A binder for the thermonuclease-family endonuclease YncB from Paracoccus laeviglucosivorans faces a problem of mixed chemistry. The site is largely helical, with small and nonpolar residues lying among glutamines and positively charged side chains. Covering nonpolar surface releases water, but any polar group buried along with it needs a new partner. All the structures and binding effects described here are computed by a model, and none is measured at the bench.

Target sequence: MTRSLASTFALFLFATCASAGAADIVGIATVIDGDTIEIHGERIRLAGIDAPEAAQLCQTTKGQPWRCGQQAALALAGHLSQRTVHCVPTGRDQYRRVLAYCRVKGDDIGLWMVSSGRAVGYYDRDKRYGEAERTAVRRKIGIWQGAFERPHLWRKARRDAVKSHKQAVTN

Starting binder sequence: ETNLEYALKNPKKFKKVIKKFKQEFVNNAEDLLDDPKKAKKLKDLLKKGDIKGLRKFMKKYAKRFESAVDVAMRFQ

Structure prediction before any mutation:
Amino acid sequence: MTRSLASTFALFLFATCASAGAADIVGIATVIDGDTIEIHGERIRLAGIDAPEAAQLCQTTKGQPWRCGQQAALALAGHLSQRTVHCVPTGRDQYRRVLAYCRVKGDDIGLWMVSSGRAVGYYDRDKRYGEAERTAVRRKIGIWQGAFERPHLWRKARRDAVKSHKQAVTN
Amino acid sequence: ETNLEYALKNPKKFKKVIKKFKQEFVNNAEDLLDDPKKAKKLKDLLKKGDIKGLRKFMKKYAKRFESAVDVAMRFQ
Repeated sequence: MTRSLASTFALFLFATCASAGAADIVGIATVIDGDTIEIHGERIRLAGIDAPEAAQLCQTTKGQPWRCGQQAALALAGHLSQRTVHCVPTGRDQYRRVLAYCRVKGDDIGLWMVSSGRAVGYYDRDKRYGEAERTAVRRKIGIWQGAFERPHLWRKARRDAVKSHKQAVTN
Repeated sequence: ETNLEYALKNPKKFKKVIKKFKQEFVNNAEDLLDDPKKAKKLKDLLKKGDIKGLRKFMKKYAKRFESAVDVAMRFQ
């Protein structure tokens, strides 16, 4: 009877050792899209921002469509280039991506994306990007020059359209 | 072989990528190059449609264009 209690204790001690901290991720990034990069095979989501999706369009001041999602990704790729990127993890999302704040040449990449009107603030828990976004809005910079759907709403609209089509086909 | 190296070897493919993403390269020229003179030269080559000049320019500054051309080719 006394040996079973000792086994339970050993199991709990093992569980507590698994929380060794996430190390910073440093290296050359591959750009996946306007808010997602990959370093050393690790998929990294830029924390606190949301860039337009690759298929997403925005409007110019004159109401003409432009490929703002593709441009955000292309601009990020040009900004990072082959420069060393330094990411500080803050957690993981439901898709097993690392959530991180990343810097290039000492500058916050998320801040650059928001201040240049290429992304919006999104679950900005640490309140890093609000003033930069407000300034981009006031000055009509980038995506703020014309109409666009916030990326999370654009994603929701596409998910809802897919569900409606699938339901209509099965009916 | 990088997507830039592939595109530089294949003039028809390179021209197609440049045609599709011309405005995006124009808009991002300053970020790509960190130099106003180089950014202006890139913009001028793009506006002229000088494909031979663009291939030479991107080969000269390949490090700057590798990631951007990779993204452009994935969206093509």

The 76-residue binder presents its second and fifth helices to the site. From the second, Glu24 forms a salt bridge with the target's Arg67, and Asn28 rests on the target's Ala75. From the fifth, Val71 and Phe75 cover mostly nonpolar surface. Each trial mutates the best binder so far, called the parent, and is compared with it.

The first trial combines Arg64→His with Ala68→Gly and is predicted to bind worse. Arg64 lies near the like charge of the target's Arg83, whereas histidine only brushes the target's Ser81. Glycine gives up alanine's light contact with the target's Gly78. Since glycine also tends to destabilize helices, its cost may outweigh any relief from repulsion.

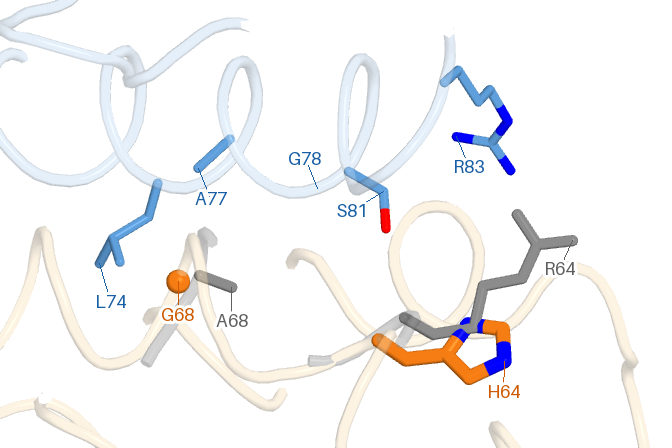
Arg64→His and Ala68→Gly, with old side chains in gray, new ones in orange, and the target's Leu74, Ala77, Gly78, Ser81 and Arg83 in blue. Dashes in these pictures mark polar contacts in a single prediction; the discussion ignores those that don't recur across predictions.

With Val17→Ile and Phe75→Tyr, predicted affinity is essentially unchanged, and the parent stays. Neither residue at binder position 17 makes lasting contact with the target. Tyrosine covers the target's Ala54, Gln70 and Ala73 just as phenylalanine does, which suggests that the shared ring does the packing and the hydroxyl is tolerated.

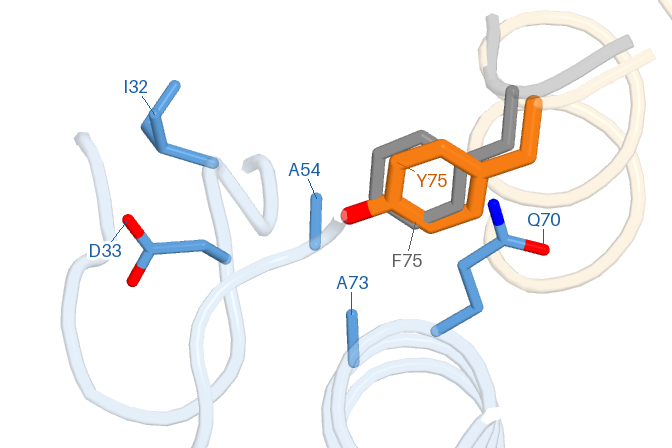
Phe75→Tyr beside the target's Ala54, Gln70 and Ala73.

Arg64→Asp together with Ala72→Leu is strongly disfavored by the calculation. Aspartate might seem a natural partner for the target's Arg83, yet it forms no salt bridge and only grazes Ser81 and Gln82. Leucine adds packing on the target's Gln70 and Leu74, while the binder's Glu24 comes off the target's Gln71. These exchanges do not readily explain so large a loss.

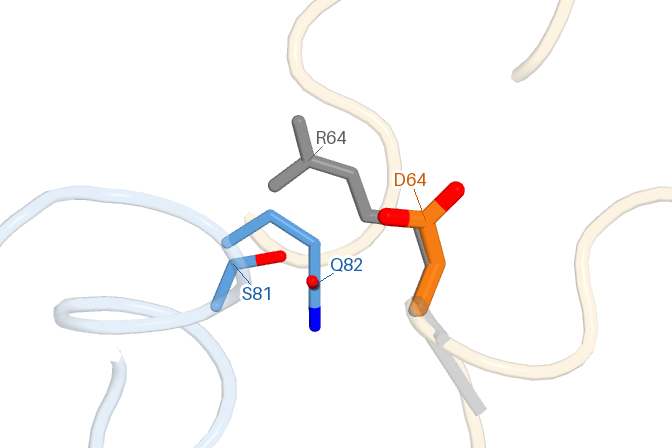
Arg64→Asp near the target's Ser81 and Gln82, with the old binder laid onto the new pose.

Next come Phe25→Ile and Leu32→Ile, and predicted affinity falls. Binder position 25 has no persistent target contact in either form, and position 32 sits on the target's Gly78 in both. The contacts offer little explanation, though losing the phenylalanine ring could disturb the binder's own packing.

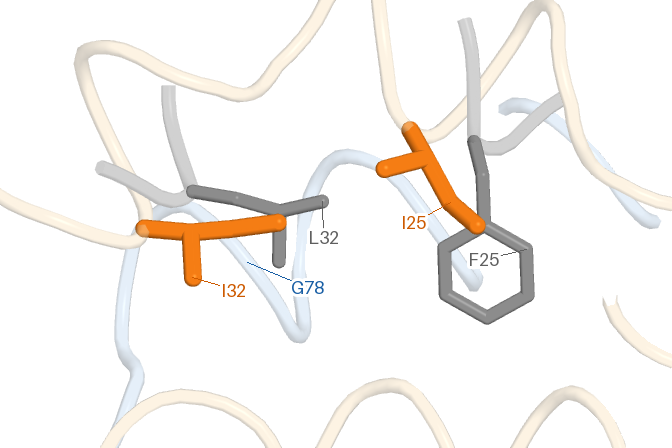
Leu32→Ile and Phe25→Ile, shown with the target's Gly78.

The pair Asn28→Asp and Asp34→Asn is predicted to bind far worse, and the model cannot place this binder reliably. In the parent, Asn28 lies against the target's Ala75, and Asp34, in a loop, forms salt bridges with the target's Arg83 and Lys105. The mutations move a negative charge from those partners to a spot beside a methyl group, and either end of that move could be costly.

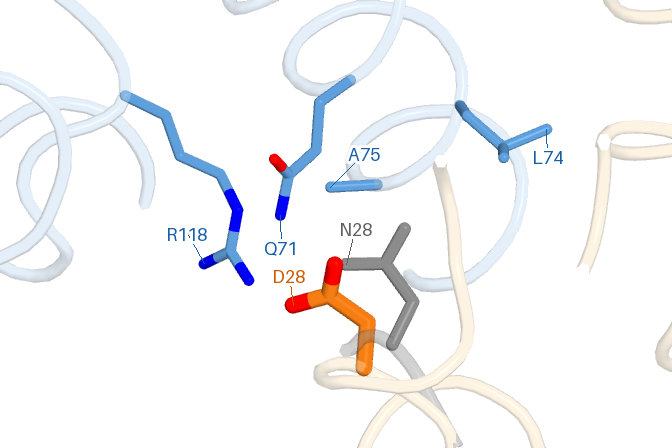
Asn28→Asp laid onto the parent's pose, near the target's Gln71, Leu74, Ala75 and Arg118.

For Asn28→Lys with Asp70→Ser, predicted affinity drops sharply, again without a trustworthy pose. The parent's Asp70 only skims the target's Thr30, so it has little direct contact to lose. Lysine would bring a long, positive side chain to the target's Ala75 and nearby Arg118, a plausible but unproven source of trouble.

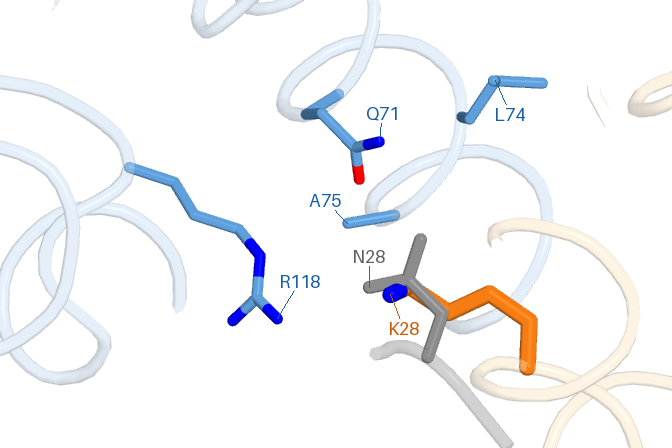
Asn28→Lys with the target's Gln71, Leu74, Ala75 and Arg118.

The calculation is about indifferent to Glu24→Val with Asp70→Glu, so neither is kept. Valine preserves packing on the target's Gln71 and Leu74 but cannot form the salt bridge to Arg67. The longer Glu70 lightly touches the target's Thr30 and Val31. The salt bridge appears dispensable, perhaps because water competes well for exposed charges.

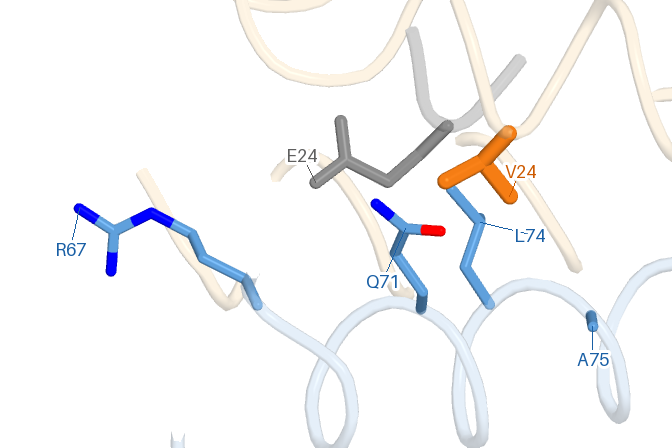
Glu24→Val beside the target's Arg67, Gln71, Leu74 and Ala75.

A binder carrying Arg64→Ser and Phe75→Thr is heavily disfavored by the calculation. Serine leaves the vicinity of the target's Arg83 and makes only glancing contact with Ser81 and Gln82. Threonine scarcely reaches the target's Gln70 and leaves Ala54 and Ala73 uncovered. The lost ring is a likely cause, although no replacement of Arg64 has helped either.

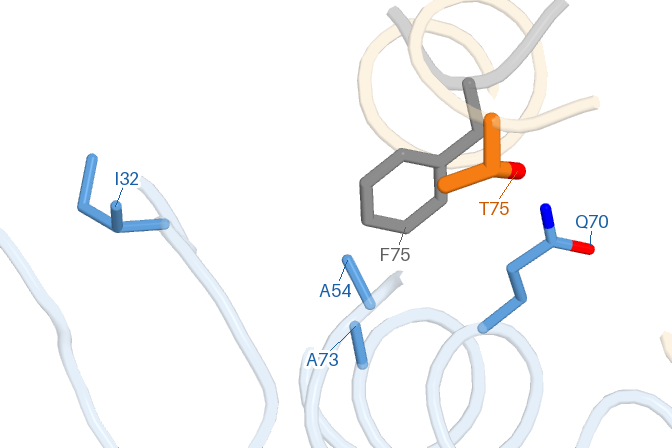
Phe75→Thr near the target's Ile32, Ala54, Gln70 and Ala73.

When Val71→Glu accompanies Arg74→Leu, predicted affinity falls steeply and no dependable pose emerges. The parent's Val71 nestles among the target's Val31, Ala73, Leu74 and Ala77, where a carboxylate would be poorly solvated. The parent's Arg74 donates hydrogen bonds to the target backbone at Val31 and Ile32, which leucine's side chain cannot do. Either mismatch might be enough.

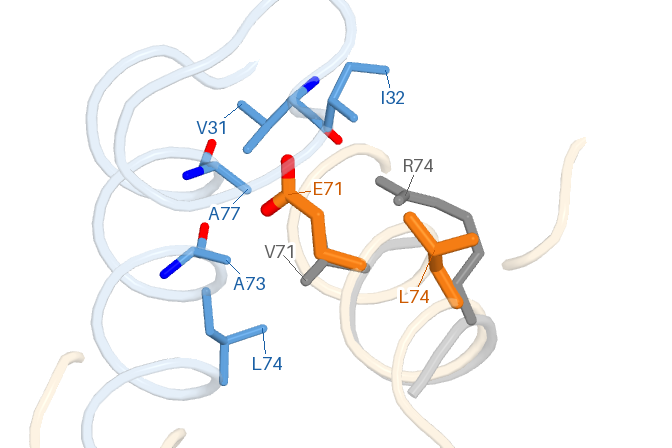
Val71→Glu and Arg74→Leu laid onto the parent's pose, with the target's Val31, Ile32, Ala73, Leu74 and Ala77.

Glu24→Tyr with Asn27→Asp is predicted to bind worse. Tyrosine stays on the target's Leu74 and hydrogen-bonds to the backbone of Leu74 and Gly78, but abandons Gln71 and Arg67. Binder position 27 also loses its faint touch on the target's Gln71. The new hydrogen bonds may be worth little, since a helical backbone is largely satisfied already.

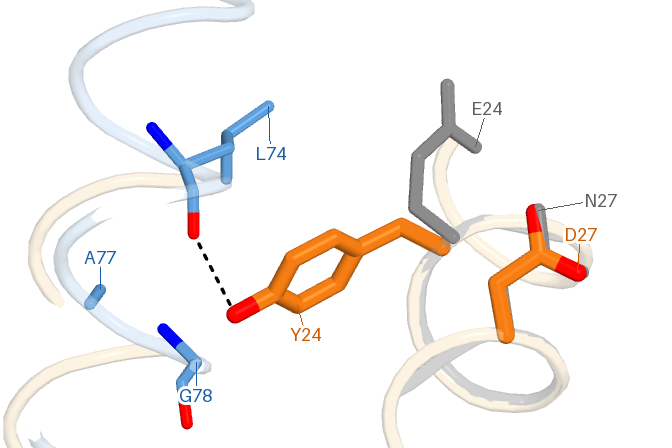
Glu24→Tyr and Asn27→Asp with the target's Leu74, Ala77 and Gly78, the old binder laid onto the new pose.

Asp31→Glu with Leu32→Ile is favored by the calculation, and this design becomes the parent. Asp31 lies against the target's Trp112; glutamate, one methylene longer, keeps that contact and also reaches His79, packing against it and forming a hydrogen bond. Ile32 touches the target's Gly78 more lightly than leucine does. The extra reach of Glu31 is a reasonable explanation, but its effect is not isolated.

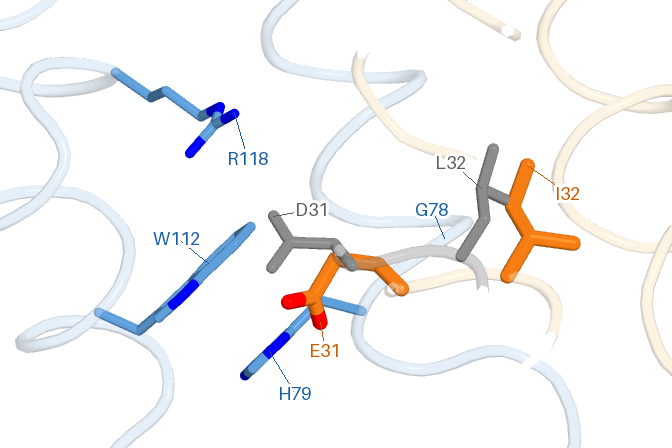
Asp31→Glu and Leu32→Ile beside the target's Gly78, His79, Trp112 and Arg118.

Predicted affinity falls with Phe21→Tyr and Asp34→Glu. At binder position 21, packing on the target's Gln70 gives way to a hydrogen bond with it. Glu34 keeps the salt bridge to the target's Arg83 but loses the one to Lys105. Both mutations look conservative, yet an added hydroxyl has to shed water, and a longer acid puts its charge in a different place.

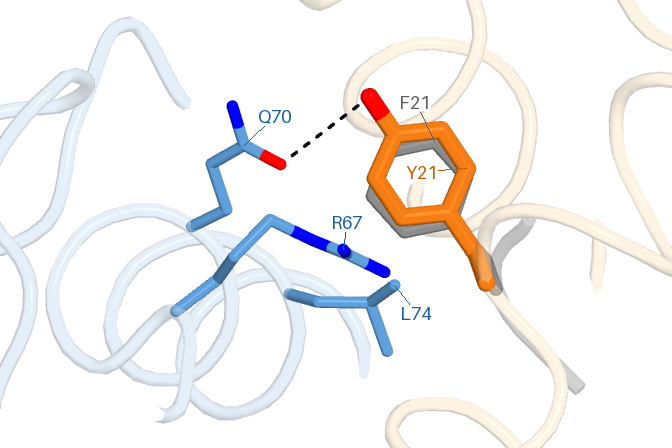
Phe21→Tyr near the target's Arg67, Gln70 and Leu74.

Lys15→Ala with Ala68→Ile is predicted to bind better, and both are carried forward. Binder position 15 makes no regular target contact before or after. Isoleucine packs against the target's Leu74, which alanine only grazes, and the binder's Phe21 settles on that leucine too. Salt bridges to the target's Arg67 and Arg83 disappear, while hydrogen bonds to Gln71 and Ser81 appear. Better nonpolar filling probably contributes, consistent with the earlier glycine result.

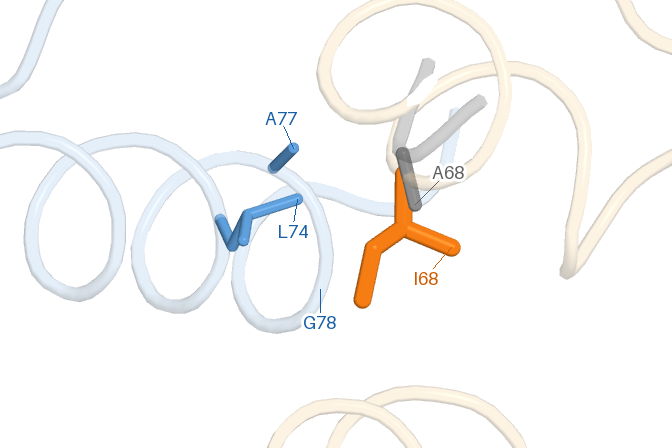
Ala68→Ile beside the target's Leu74, Ala77 and Gly78.

With Val17→Ile and Glu31→Ser, predicted affinity rises, giving a new parent. Ile17 remains clear of the target. Serine surrenders glutamate's contacts with the target's His79 and Trp112 but keeps a backbone hydrogen bond to Arg83. Elsewhere, the binder's Asn28 gains a hydrogen bond to the target's Arg118, the backbone of Ile32 gains one to Arg83, and Ile68 packs on the target's Ala77. A smaller residue may let the helix settle more closely; the His79 contact, at any rate, seems unnecessary.

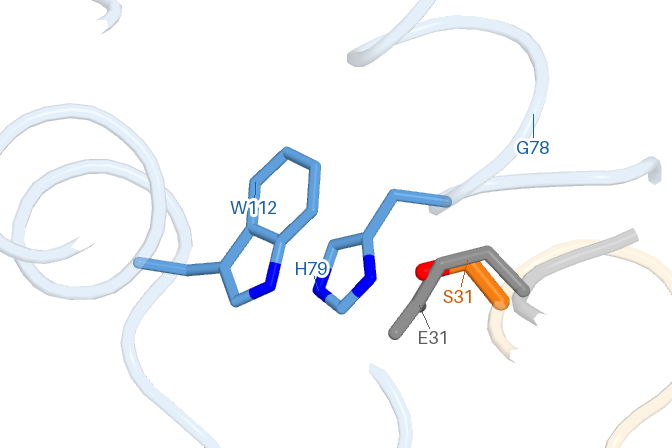
Glu31→Ser near the target's Gly78, His79 and Trp112.

The calculation disfavors Phe21→Val combined with Asn28→Leu. Valine hardly reaches the target's Leu74, on which the ring rests. Leu28 keeps contact with the target's Ala75 and adds Trp112, but cannot hydrogen-bond to Arg118. The added nonpolar contact apparently fails to repay what is lost at the two positions.

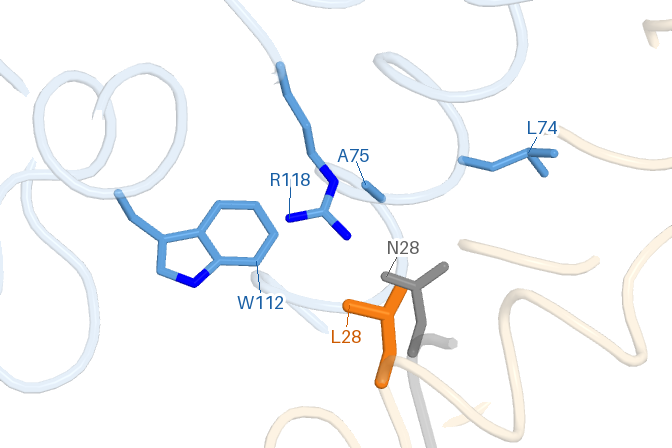
Asn28→Leu among the target's Leu74, Ala75, Trp112 and Arg118.

Leu33→Met with Phe75→Asn is predicted to bind worse. Leucine and methionine alike only brush the target's Arg83. Asn75 stays on the target's Gln70 and makes a backbone hydrogen bond to it, but uncovers Ala54, Ala73 and Leu74. The binder's Asn28 also loses its bond to the target's Arg118. A small polar residue again seems a poor substitute for the ring.

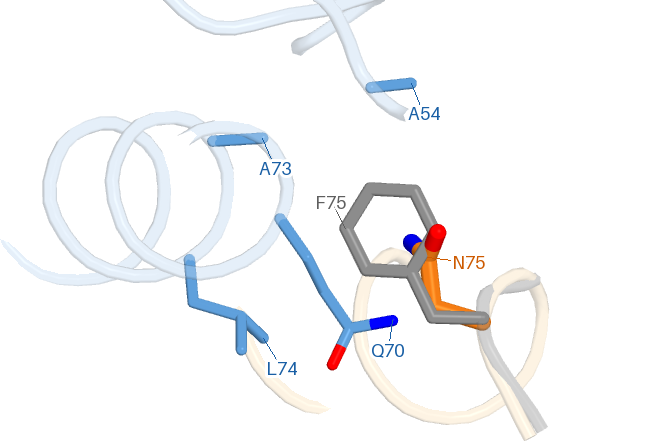
Phe75→Asn with the target's Ala54, Gln70, Ala73 and Leu74.

For Asn28→Asp with Phe75→Gln, predicted affinity falls a long way. The pose shifts, and although Asp28 stays on the target's Ala75 and forms a salt bridge with Arg118, Gln75 retains only the target's Gln70. The binder's Glu24 and Arg74 lose hydrogen bonds to the target's Gln71 and Ile32, respectively. An attractive charge pair can thus appear in an interface that is poorer overall.

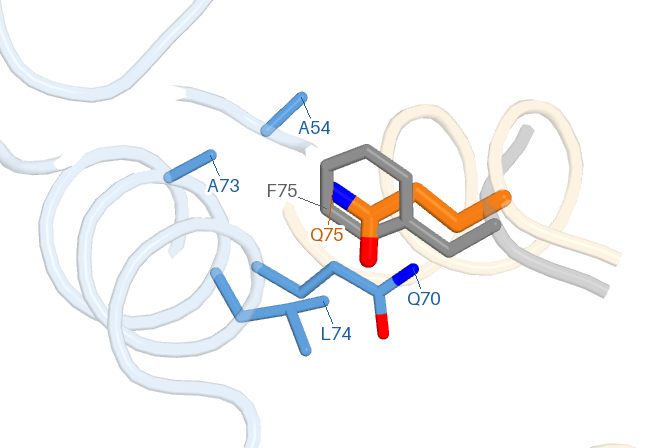
Phe75→Gln beside the target's Ala54, Gln70, Ala73 and Leu74.

Asn28→Phe with Val71→Ile is predicted to bind much worse. Phenylalanine remains on the target's Ala75 but forfeits the hydrogen bond to Arg118. Isoleucine keeps the target's Val31, Ala73 and Leu74 while losing Ala77, and the binder's Ile68 lifts off Leu74. One reading is that extra bulk at either position props the surfaces apart.

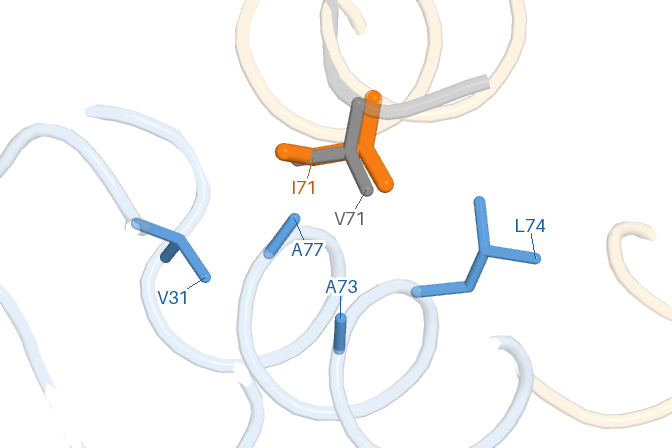
Val71→Ile among the target's Val31, Ala73, Leu74 and Ala77.

The best design is therefore the one produced by Val17→Ile and Glu31→Ser. Relative to the start it carries Lys15→Ala, Val17→Ile, Asp31→Ser, Leu32→Ile and Ala68→Ile. It is predicted to bind far better, and the model is confident about its interface.

Final binder sequence: ETNLEYALKNPKKFAKIIKKFKQEFVNNAESILDDPKKAKKLKDLLKKGDIKGLRKFMKKYAKRFESIVDVAMRFQ

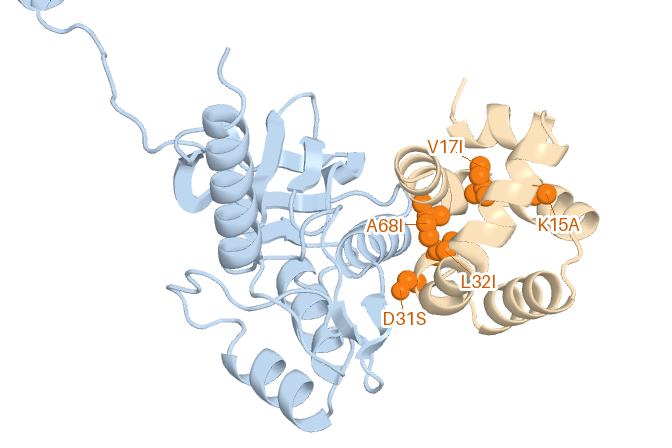
The whole final complex, with the target in pale blue, the binder in pale orange, and side chains that differ from the start as orange spheres.

What the predictions favor against this target is closely fitted nonpolar cover of the helix bearing its Ala73, Leu74 and Ala77. The binder supplies this with isoleucine at 68, a compact valine at 71, phenylalanine at 21 and an aromatic ring at 75, where tyrosine also seems acceptable. At binder position 24, packing on the target's Gln71 and Leu74 appears to count for more than charge.

Around that core, the favored design places polar groups with specific partners. Asn28 offers a small neutral amide to the target's Arg118, Asp34 pairs with Lys105, and Ser67 hydrogen-bonds to Gln82. The binder's Arg74 reaches the target backbone at Val31 and Ile32, while its Ser31 and Ile32 use their own backbone to engage the target's Arg83. The binder's Arg64 hydrogen-bonds to the target's Ser81 and appears worth keeping despite the like charge nearby.

Because the mutations come in pairs, advice on any single position is an inference. With that caution, the predictions argue against glycine at binder position 68, charge or added bulk at 28 and 71, nonaromatic polar residues at 75, and giving up the well-placed Asp34 or Arg74. They favor keeping the nonpolar fit intact over trading it for a new hydrogen bond or salt bridge.